Mutating a minibinder against a DUF4878 protein

The surface this minibinder covers is a largely helical patch on a DUF4878 domain-containing protein from Spirochaetota, where tyrosines and smaller hydrophobic side chains lie beside acidic ones. The 91-residue binder meets it with its third and fourth helices. Nothing here is measured: all structures and outcomes come from a prediction model.

Target: MKSKYFLLFCLLFIIFTSCSTEKQCAQTINKYISYSKEGQFDRIYNNLLTGPALDSFSYFVADMAQDKSSEKFNEIVNTYRKIKKIKIIQIEPYENDEVAIKFQLIRKDGVVEDTPWWRFKKEDGKMKIMKFSKH

Starting binder: SRTPEEEDELVERLFQMMLRRIEEKGLIPEFKELARNASEEEIVIFLFRVVRVVAAELAKQGIPVSLALEARAVKLAYRYLMRRYGGGRRQ

This is the structural model for those sequences.
């Protein structure tokens, strides 16, 4: 392989890999929104989370599960039902297969509901939410 | 597909498995330190880390465990361990 073509191939491979990572994180966010809309917190817990996010989600859901009249549960479901789509704003790579994603939650009426940072880690071939923050 | 009685039995089994793991891994001193110095949230998170391991063991045996059953087992473990090792304080 000639050296100039090898360098070009490596650059294209790097660019392609970055797009795949962004796409996988977006898929995880979209699944989180979809499961939240339907109150399917078991699916979030089992499939989408790792590390500190899994810990905090466990505590959050346990508290709600004990309060059957929880208005907070209904508020969360109803909030996510208003979301039409997300828009990725920024991607920040980290060591140890981690990446932070800044994204907009965009409502059906076009209002930006929130612009959070979530941190992701690759685990079992999937980008899982590790923290509901950048750091 | 599970009856309430079957769920109760599974929660009790998870609870006993949690206690056994905590004892076998030498985690009682760590629990005592959490009980003295940590928030309820931190203690519950510690117990969720334990129940996730034992629930995974049951899943490998073909016995799936829902988040609701894990949460119930954590509550039993919290009450038992705080009563036994929580320093005797009354609220």
């Amino acid at each position: 392989m000639k050296s100039k073509y090898f360098l070009l191939f490596c650059l294209l491979f790097i660019i392609f890999t970055s797009c795949s990572t962004e796409k996988q994180c977006a898929q995880t966010i979209n699944k989180y929104i979809s499961y939240s809309k339907e109150g399917q917190f078991d699916r979030i817990y089992n499939n989408l989370l790792t590390g500190p996010a899994l810990d905090s989600f466990s505590y959050f859901v346990a508290d709600m599960a004990q309060d059957k009249s929880s208005e907070k549960f209904n508020e969360i479901v109803n909030t996510y039902r208003k979301i039409k789509k997300i828009k990725i704003i920024q991607i920040e790579p980290y060591e140890n297969d981690e990446v932070a994603i800044k994204f907009q939650l965009i409502r059906k009426d076009g209002v930006v509901e929130d612009t959070p940072w979530w941190r992701f880690k690759k685990e079992d071939g999937k980008m899982k939410i590790m923290k509901f923050s950048k750091h | 597909s599970r009856t309430p009685e079957e769920e109760d039995e599974l929660v009790e089994r998870l609870f006993q498995m949690m206690l056994r793991r905590i004892e076998e891994k030498g985690l009682i001193p760590e629990f005592k330190e959490l009980a003295r110095n940590a928030s309820e949230e931190e203690i519950v998170i510690f117990l969720f880390r334990v129940v996730r391991v034992v629930a995974a063991e049951l899943a490998k045996q073909g016995i799936p465990v829902s988040l609701a059953l894990e949460a119930r087992a954590v509550k039993l473990a919290y009450r038992y361990l705080m009563r036994r090792y929580g320093g005797g304080r009354r609220q």

Each candidate adds mutations to the baseline, the best binder so far. Mutated positions always belong to the binder.

Q: Would A to G at position 38, A to S at 59 and K to R at 60 make predicted binding worse or better?

A: Better, and this becomes the baseline. Position 38 sits in a loop and the others in helix 3. None steadily touches the target before or after, so contacts don't explain the gain.

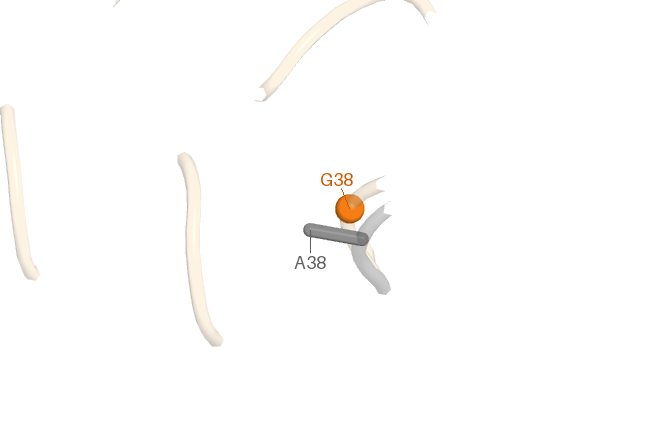
A to G at 38, with the old residue gray and the new orange; target residues, blue elsewhere, are too distant to appear. Dashes in these pictures mark polar contacts in a single prediction; the text goes by what most predictions agree on, which may be fewer bonds.

Q: What do R to K at position 52 and L to V at 67 do to predicted affinity?

A: They lower it sharply, and the model cannot place the binder reliably. In the baseline, helix 3's R52 forms a salt bridge with target D55, and helix 4's L67 packs against target Y45 and A65. The shorter replacements may lack the necessary reach.

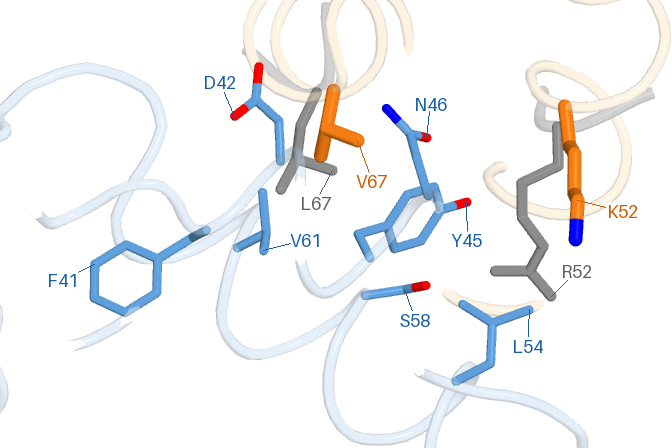
R to K at 52 and L to V at 67, with target D42, Y45, L54 and S58.

Q: Are R to E at position 36, S to T at 39 and V to M at 44 bad news for predicted binding?

A: Yes, and the baseline stays. Positions 36 (helix 2) and 39 (a loop) make no lasting target contact, while helix 3's position 44 meets target Y59 either way. Binder A68 even gains contact with target A65, leaving the decline unexplained.

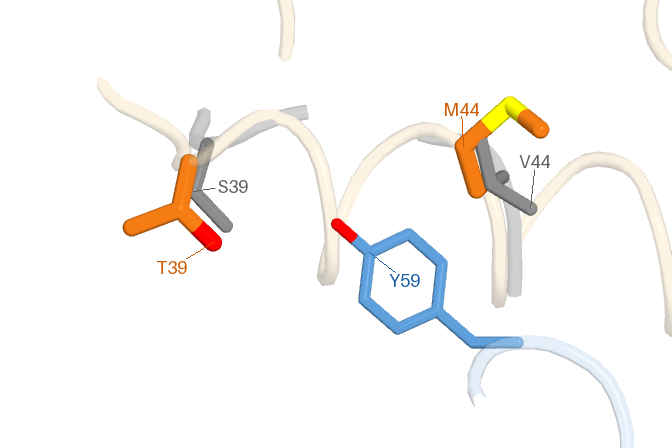
V to M at 44 and S to T at 39, with target Y59.

Q: Would R to E at position 36, V to M at 44 and E to R at 70 make the binder better?

A: Probably, yes: the predicted gain is large, and all three carry forward. In helix 4, R70 packs against and hydrogen bonds to target Y45, as E70 did. Binder I45 gains target S56 and Y59, although binder R49 loses its salt bridge to target D55. A positive charge at 70 may suit this acidic patch, but the previous candidate also differs at 39, so arginine cannot take sole credit.

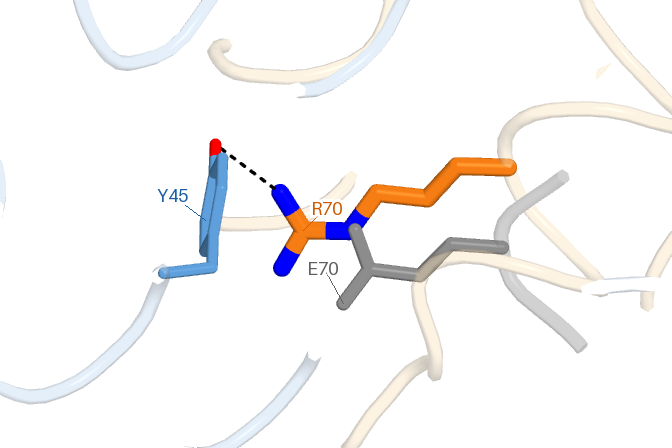
E to R at 70, with target Y45.

Q: Is predicted binding preserved with F to Y at position 48, R to S at 52 and L to I at 67?

A: No, it is greatly reduced, with no dependable placement. Helix 3's F48 normally lies across target D55, S58, Y59 and A62, where an added hydroxyl may fit poorly. Serine also cannot replace R52's salt bridge.

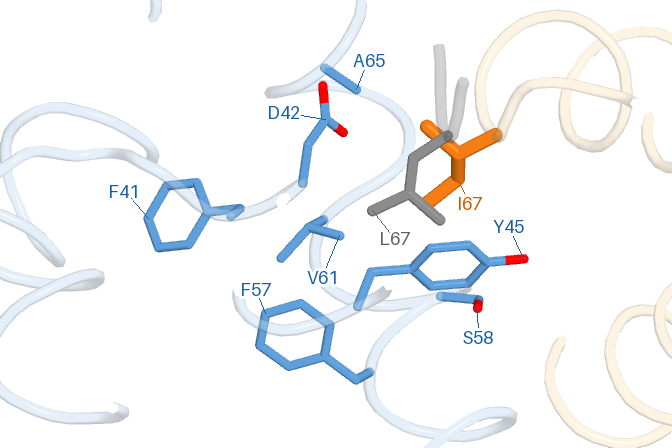
L to I at 67, with target F41, Y45, F57 and V61.

Q: Would F to T at position 48, R to I at 72 and K to R at 75 leave modelled binding worse or better?

A: Far worse, and the binder's position becomes uncertain. Threonine probably cannot cover F48's broad footprint. The other mutations alter helix 4, where R72 touches target Q66 and K75 pairs with target D63, so the blame may be shared.

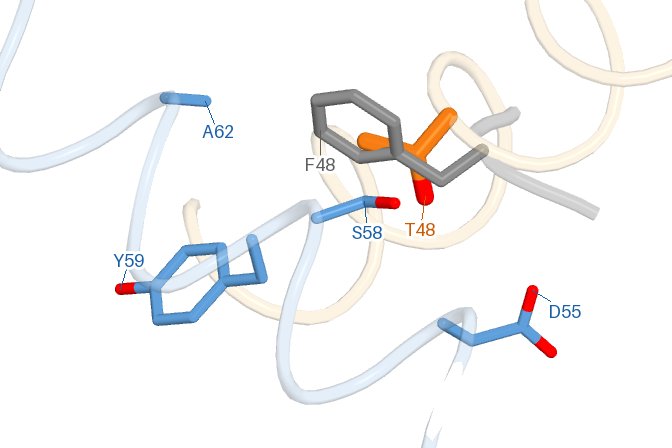
F to T at 48, with target D55, S58, Y59 and A62.

Q: How do R to K at position 52, R to Y at 70 and A to L at 71 affect expected affinity?

A: It falls steeply, and no convincing complex emerges. The mutations replace the arginines that meet target D55 and Y45. Helix 4's little A71 sits against target A62 and Q66, where leucine may be too bulky.

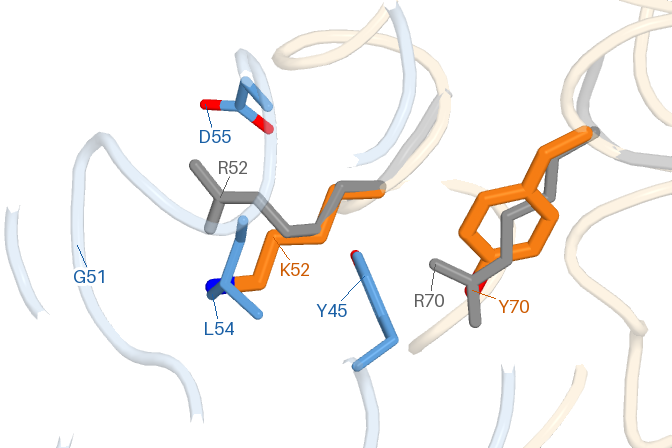
R to K at 52 and R to Y at 70, laid onto the baseline's pose, with target Y45, L54 and D55.

Q: Does the model see R to K at position 49 and A to E at 71 as bad news for binding?

A: Yes, very bad, and it cannot settle on an arrangement. Lysine keeps the charge that helix 3's R49 holds beside target D55. Glutamate seems the likelier problem, bringing bulk and negative charge to alanine's spot near target A62.

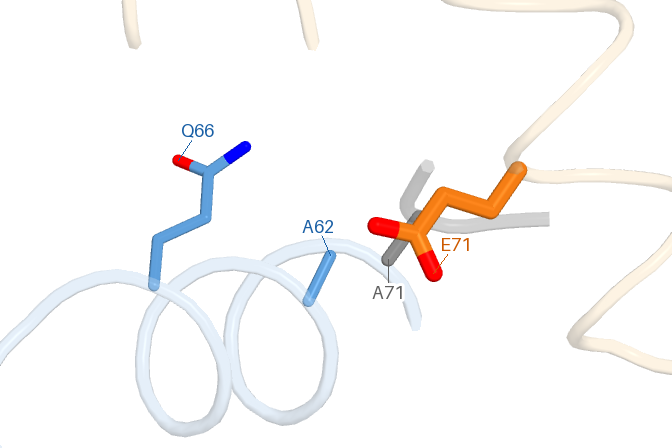
A to E at 71, with target A62 and Q66.

Q: Would M to K at position 44, I to T at 45 and F to M at 48 improve the binder?

A: Probably not; the prediction is far worse, with no trustworthy fit. The original helix 3 residues all touch target Y59. Adding charge and polarity while removing a ring plausibly spoils this hydrophobic cluster.

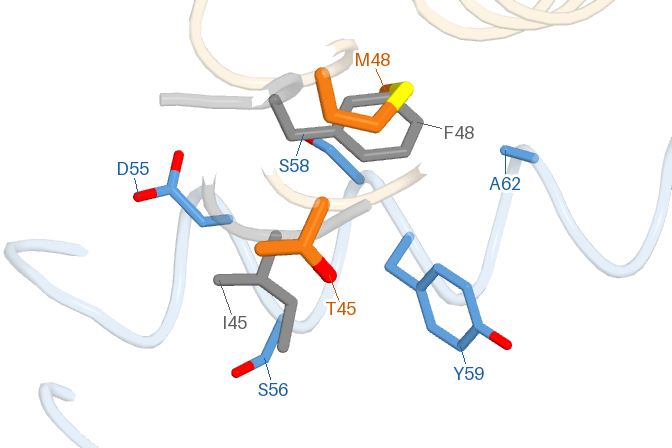
F to M at 48 and I to T at 45, with target D55, S56, Y59 and A62.

Q: Does predicted binding survive I to V at position 45 and R to Q at 49?

A: Yes, essentially unchanged, and the baseline stays. Valine only grazes target D55, S56 and Y59, where isoleucine packed, and glutamine rests against target D55 as arginine did. Neither the full bulk at 45 nor the charge at 49 appears essential.

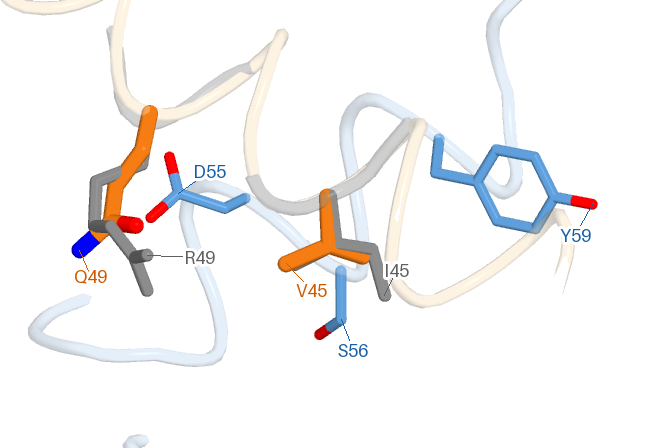
I to V at 45 and R to Q at 49, with target D55, S56 and Y59.

Q: Would E to L at position 41 and M to F at 44 weaken or strengthen computed binding?

A: Neither, so they are not kept. Both helix 3 positions still touch target Y59, which seems to accept different hydrophobic neighbours. Binder L67 gains target F57, while binder I45 loses target Y59.

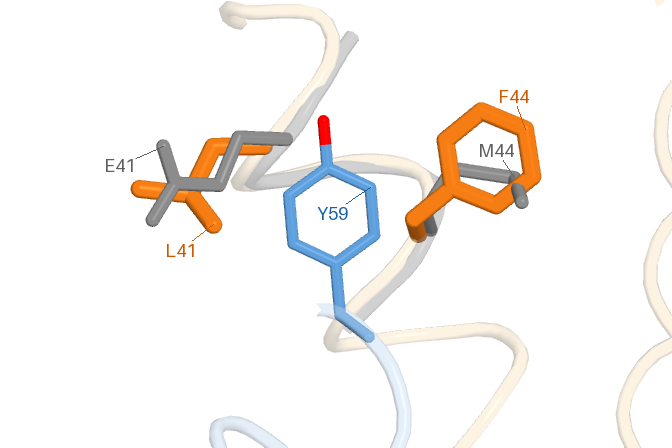
E to L at 41 and M to F at 44, with target Y59.

Q: What do M to N at position 44, I to V at 45 and A to S at 71 do to predicted affinity?

A: They lower it greatly. N44 still meets target Y59, but V45 loses target S56 and Y59. S71 hydrogen bonds to target Q66 but gives up packing against target A62. Since valine was tolerated earlier, the polar replacements are the stronger suspects.

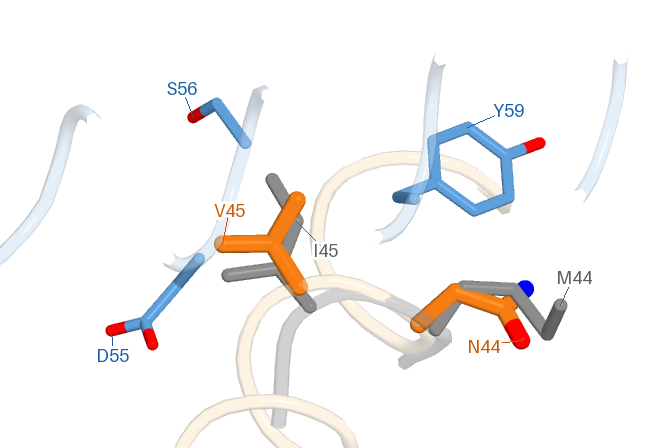
M to N at 44 and I to V at 45, with target D55, S56 and Y59.

Q: Are E to R at position 41, F to M at 48 and R to D at 52 bad news for modelled binding?

A: Yes, it drops severely, and the docking is unreliable. E41 and F48 both touch target Y59 in the baseline. Besides changing these, the candidate swaps target D55's positive partner for a negative one, likely turning attraction into repulsion.

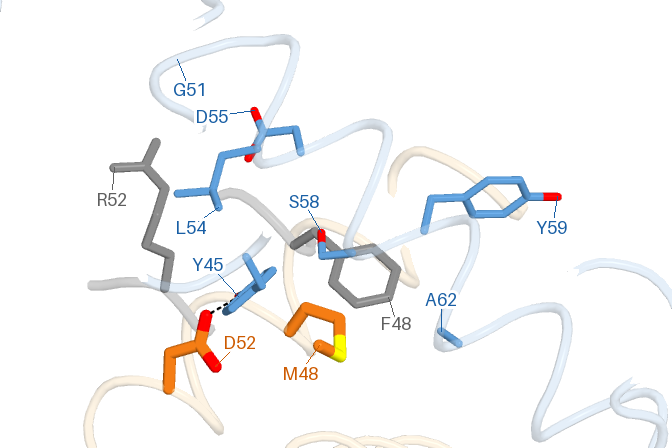
F to M at 48 and R to D at 52, with target L54, D55, Y59 and A62.

Q: Would E to I at position 41, R to P at 52 and R to L at 72 help?

A: Probably not; predicted binding is far worse, with no clear bound arrangement. The original residues meet target Y59, D55 and Q66, respectively. Proline removes the salt bridge and may also distort helix 3.

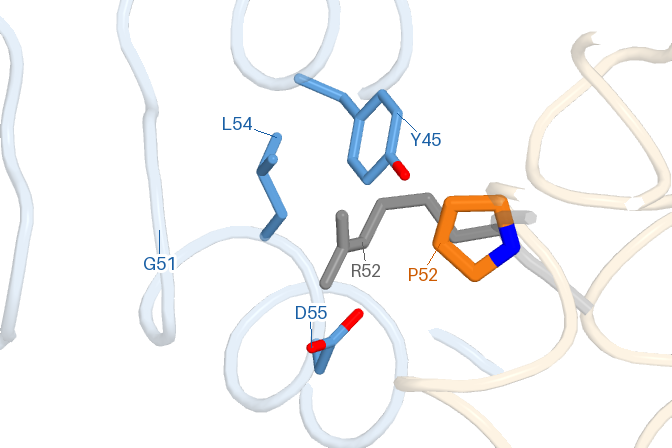
R to P at 52, laid onto the baseline's pose, with target Y45, L54 and D55.

Q: Is predicted binding preserved with S to T at position 66 and L to I at 67?

A: Preserved and improved, giving a new baseline. Loop residue T66 packs against target D42, which serine only brushed. I67 retains leucine's contacts with target F41, D42 and Y45 and adds F57, V61 and A65. Fuller packing may explain the gain, though neither mutation is tested alone. Isoleucine's earlier failure now looks more attributable to its companions at 48 and 52.

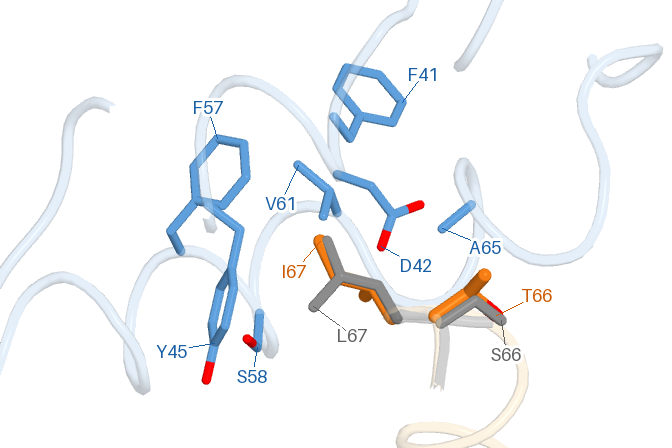
S to T at 66 and L to I at 67, with target F41, D42, Y45, F57 and V61.

Q: Would M to Y at position 44 and I to F at 67 make expected binding worse or better?

A: Far worse. Position 44 stays against target Y59, but F67 trades target F41 and F57 for S58 and A62. Binder I45 and F48 also lose contacts, suggesting that the larger side chains shift the interface.

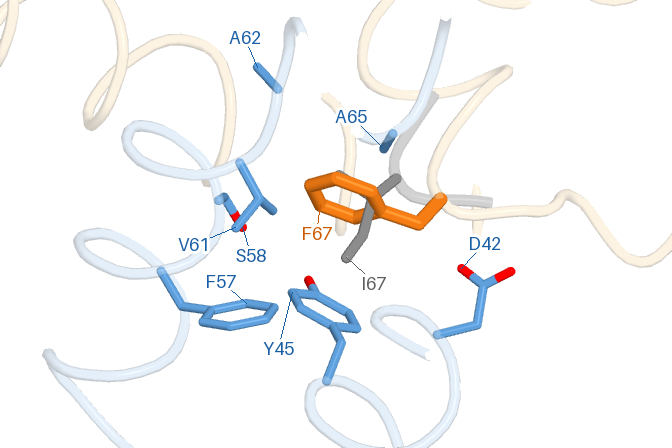
I to F at 67, with target Y45, F57, S58, V61 and A62.

Q: What do E to Q at position 41, R to Y at 52 and K to R at 75 do to computed affinity?

A: They cut it sharply. Q41 adds contact with target F60, and R75 keeps the salt bridge to target D63. However, Y52 rests against target Y45 and L54 without arginine's bridge to D55, and binder F48 loses target D55 and A62. Binder R49 regains its own bridge to target D55, apparently without making up the loss.

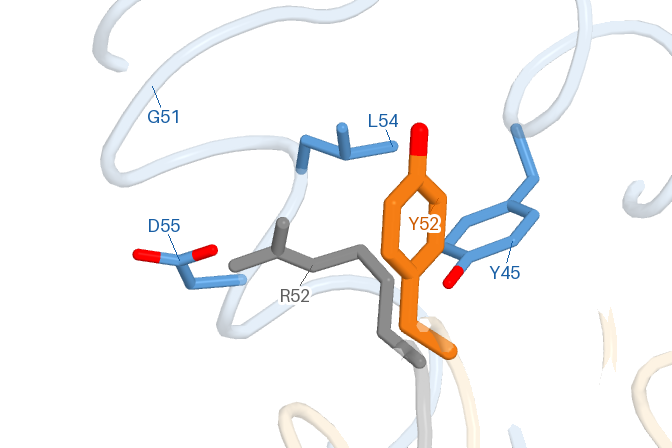
R to Y at 52, with target Y45, L54 and D55.

The best design is the baseline completed by T66 and I67, which also carries E36, G38, M44, S59, R60 and R70. It is predicted to bind far better than the start, with a confidently modelled interface.

Final binder: SRTPEEEDELVERLFQMMLRRIEEKGLIPEFKELAENGSEEEIMIFLFRVVRVVAAELSRQGIPVTIALRARAVKLAYRYLMRRYGGGRRQ

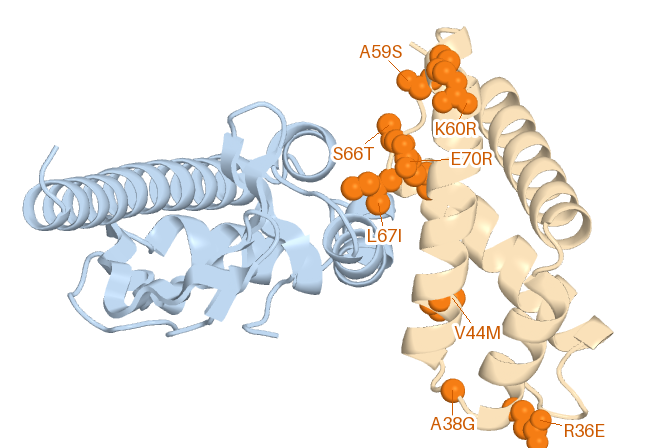
The final complex, with the target pale blue, the binder pale orange and mutated side chains as orange spheres.

So what does this target want? On binder helix 3, the predictions favor phenylalanine at 48 against target S58, Y59 and A62, arginine at 52 paired with target D55, and hydrophobic residues at 44 and 45 beside target Y59. Binder positions 41 and 49 look more forgiving.

In and just before helix 4, they favor threonine at 66 against target D42, isoleucine at 67 among target F41, Y45, F57 and V61, and arginine at 70 on target Y45. A small alanine at 71 faces target A62, and lysine at 75 pairs with target D63.

The predictions argue against replacing binder F48, R52 or A71, putting lysine, asparagine or tyrosine at 44, or using valine or phenylalanine at 67. Every such candidate fares far worse, though each carries several mutations, so these preferences remain inferences.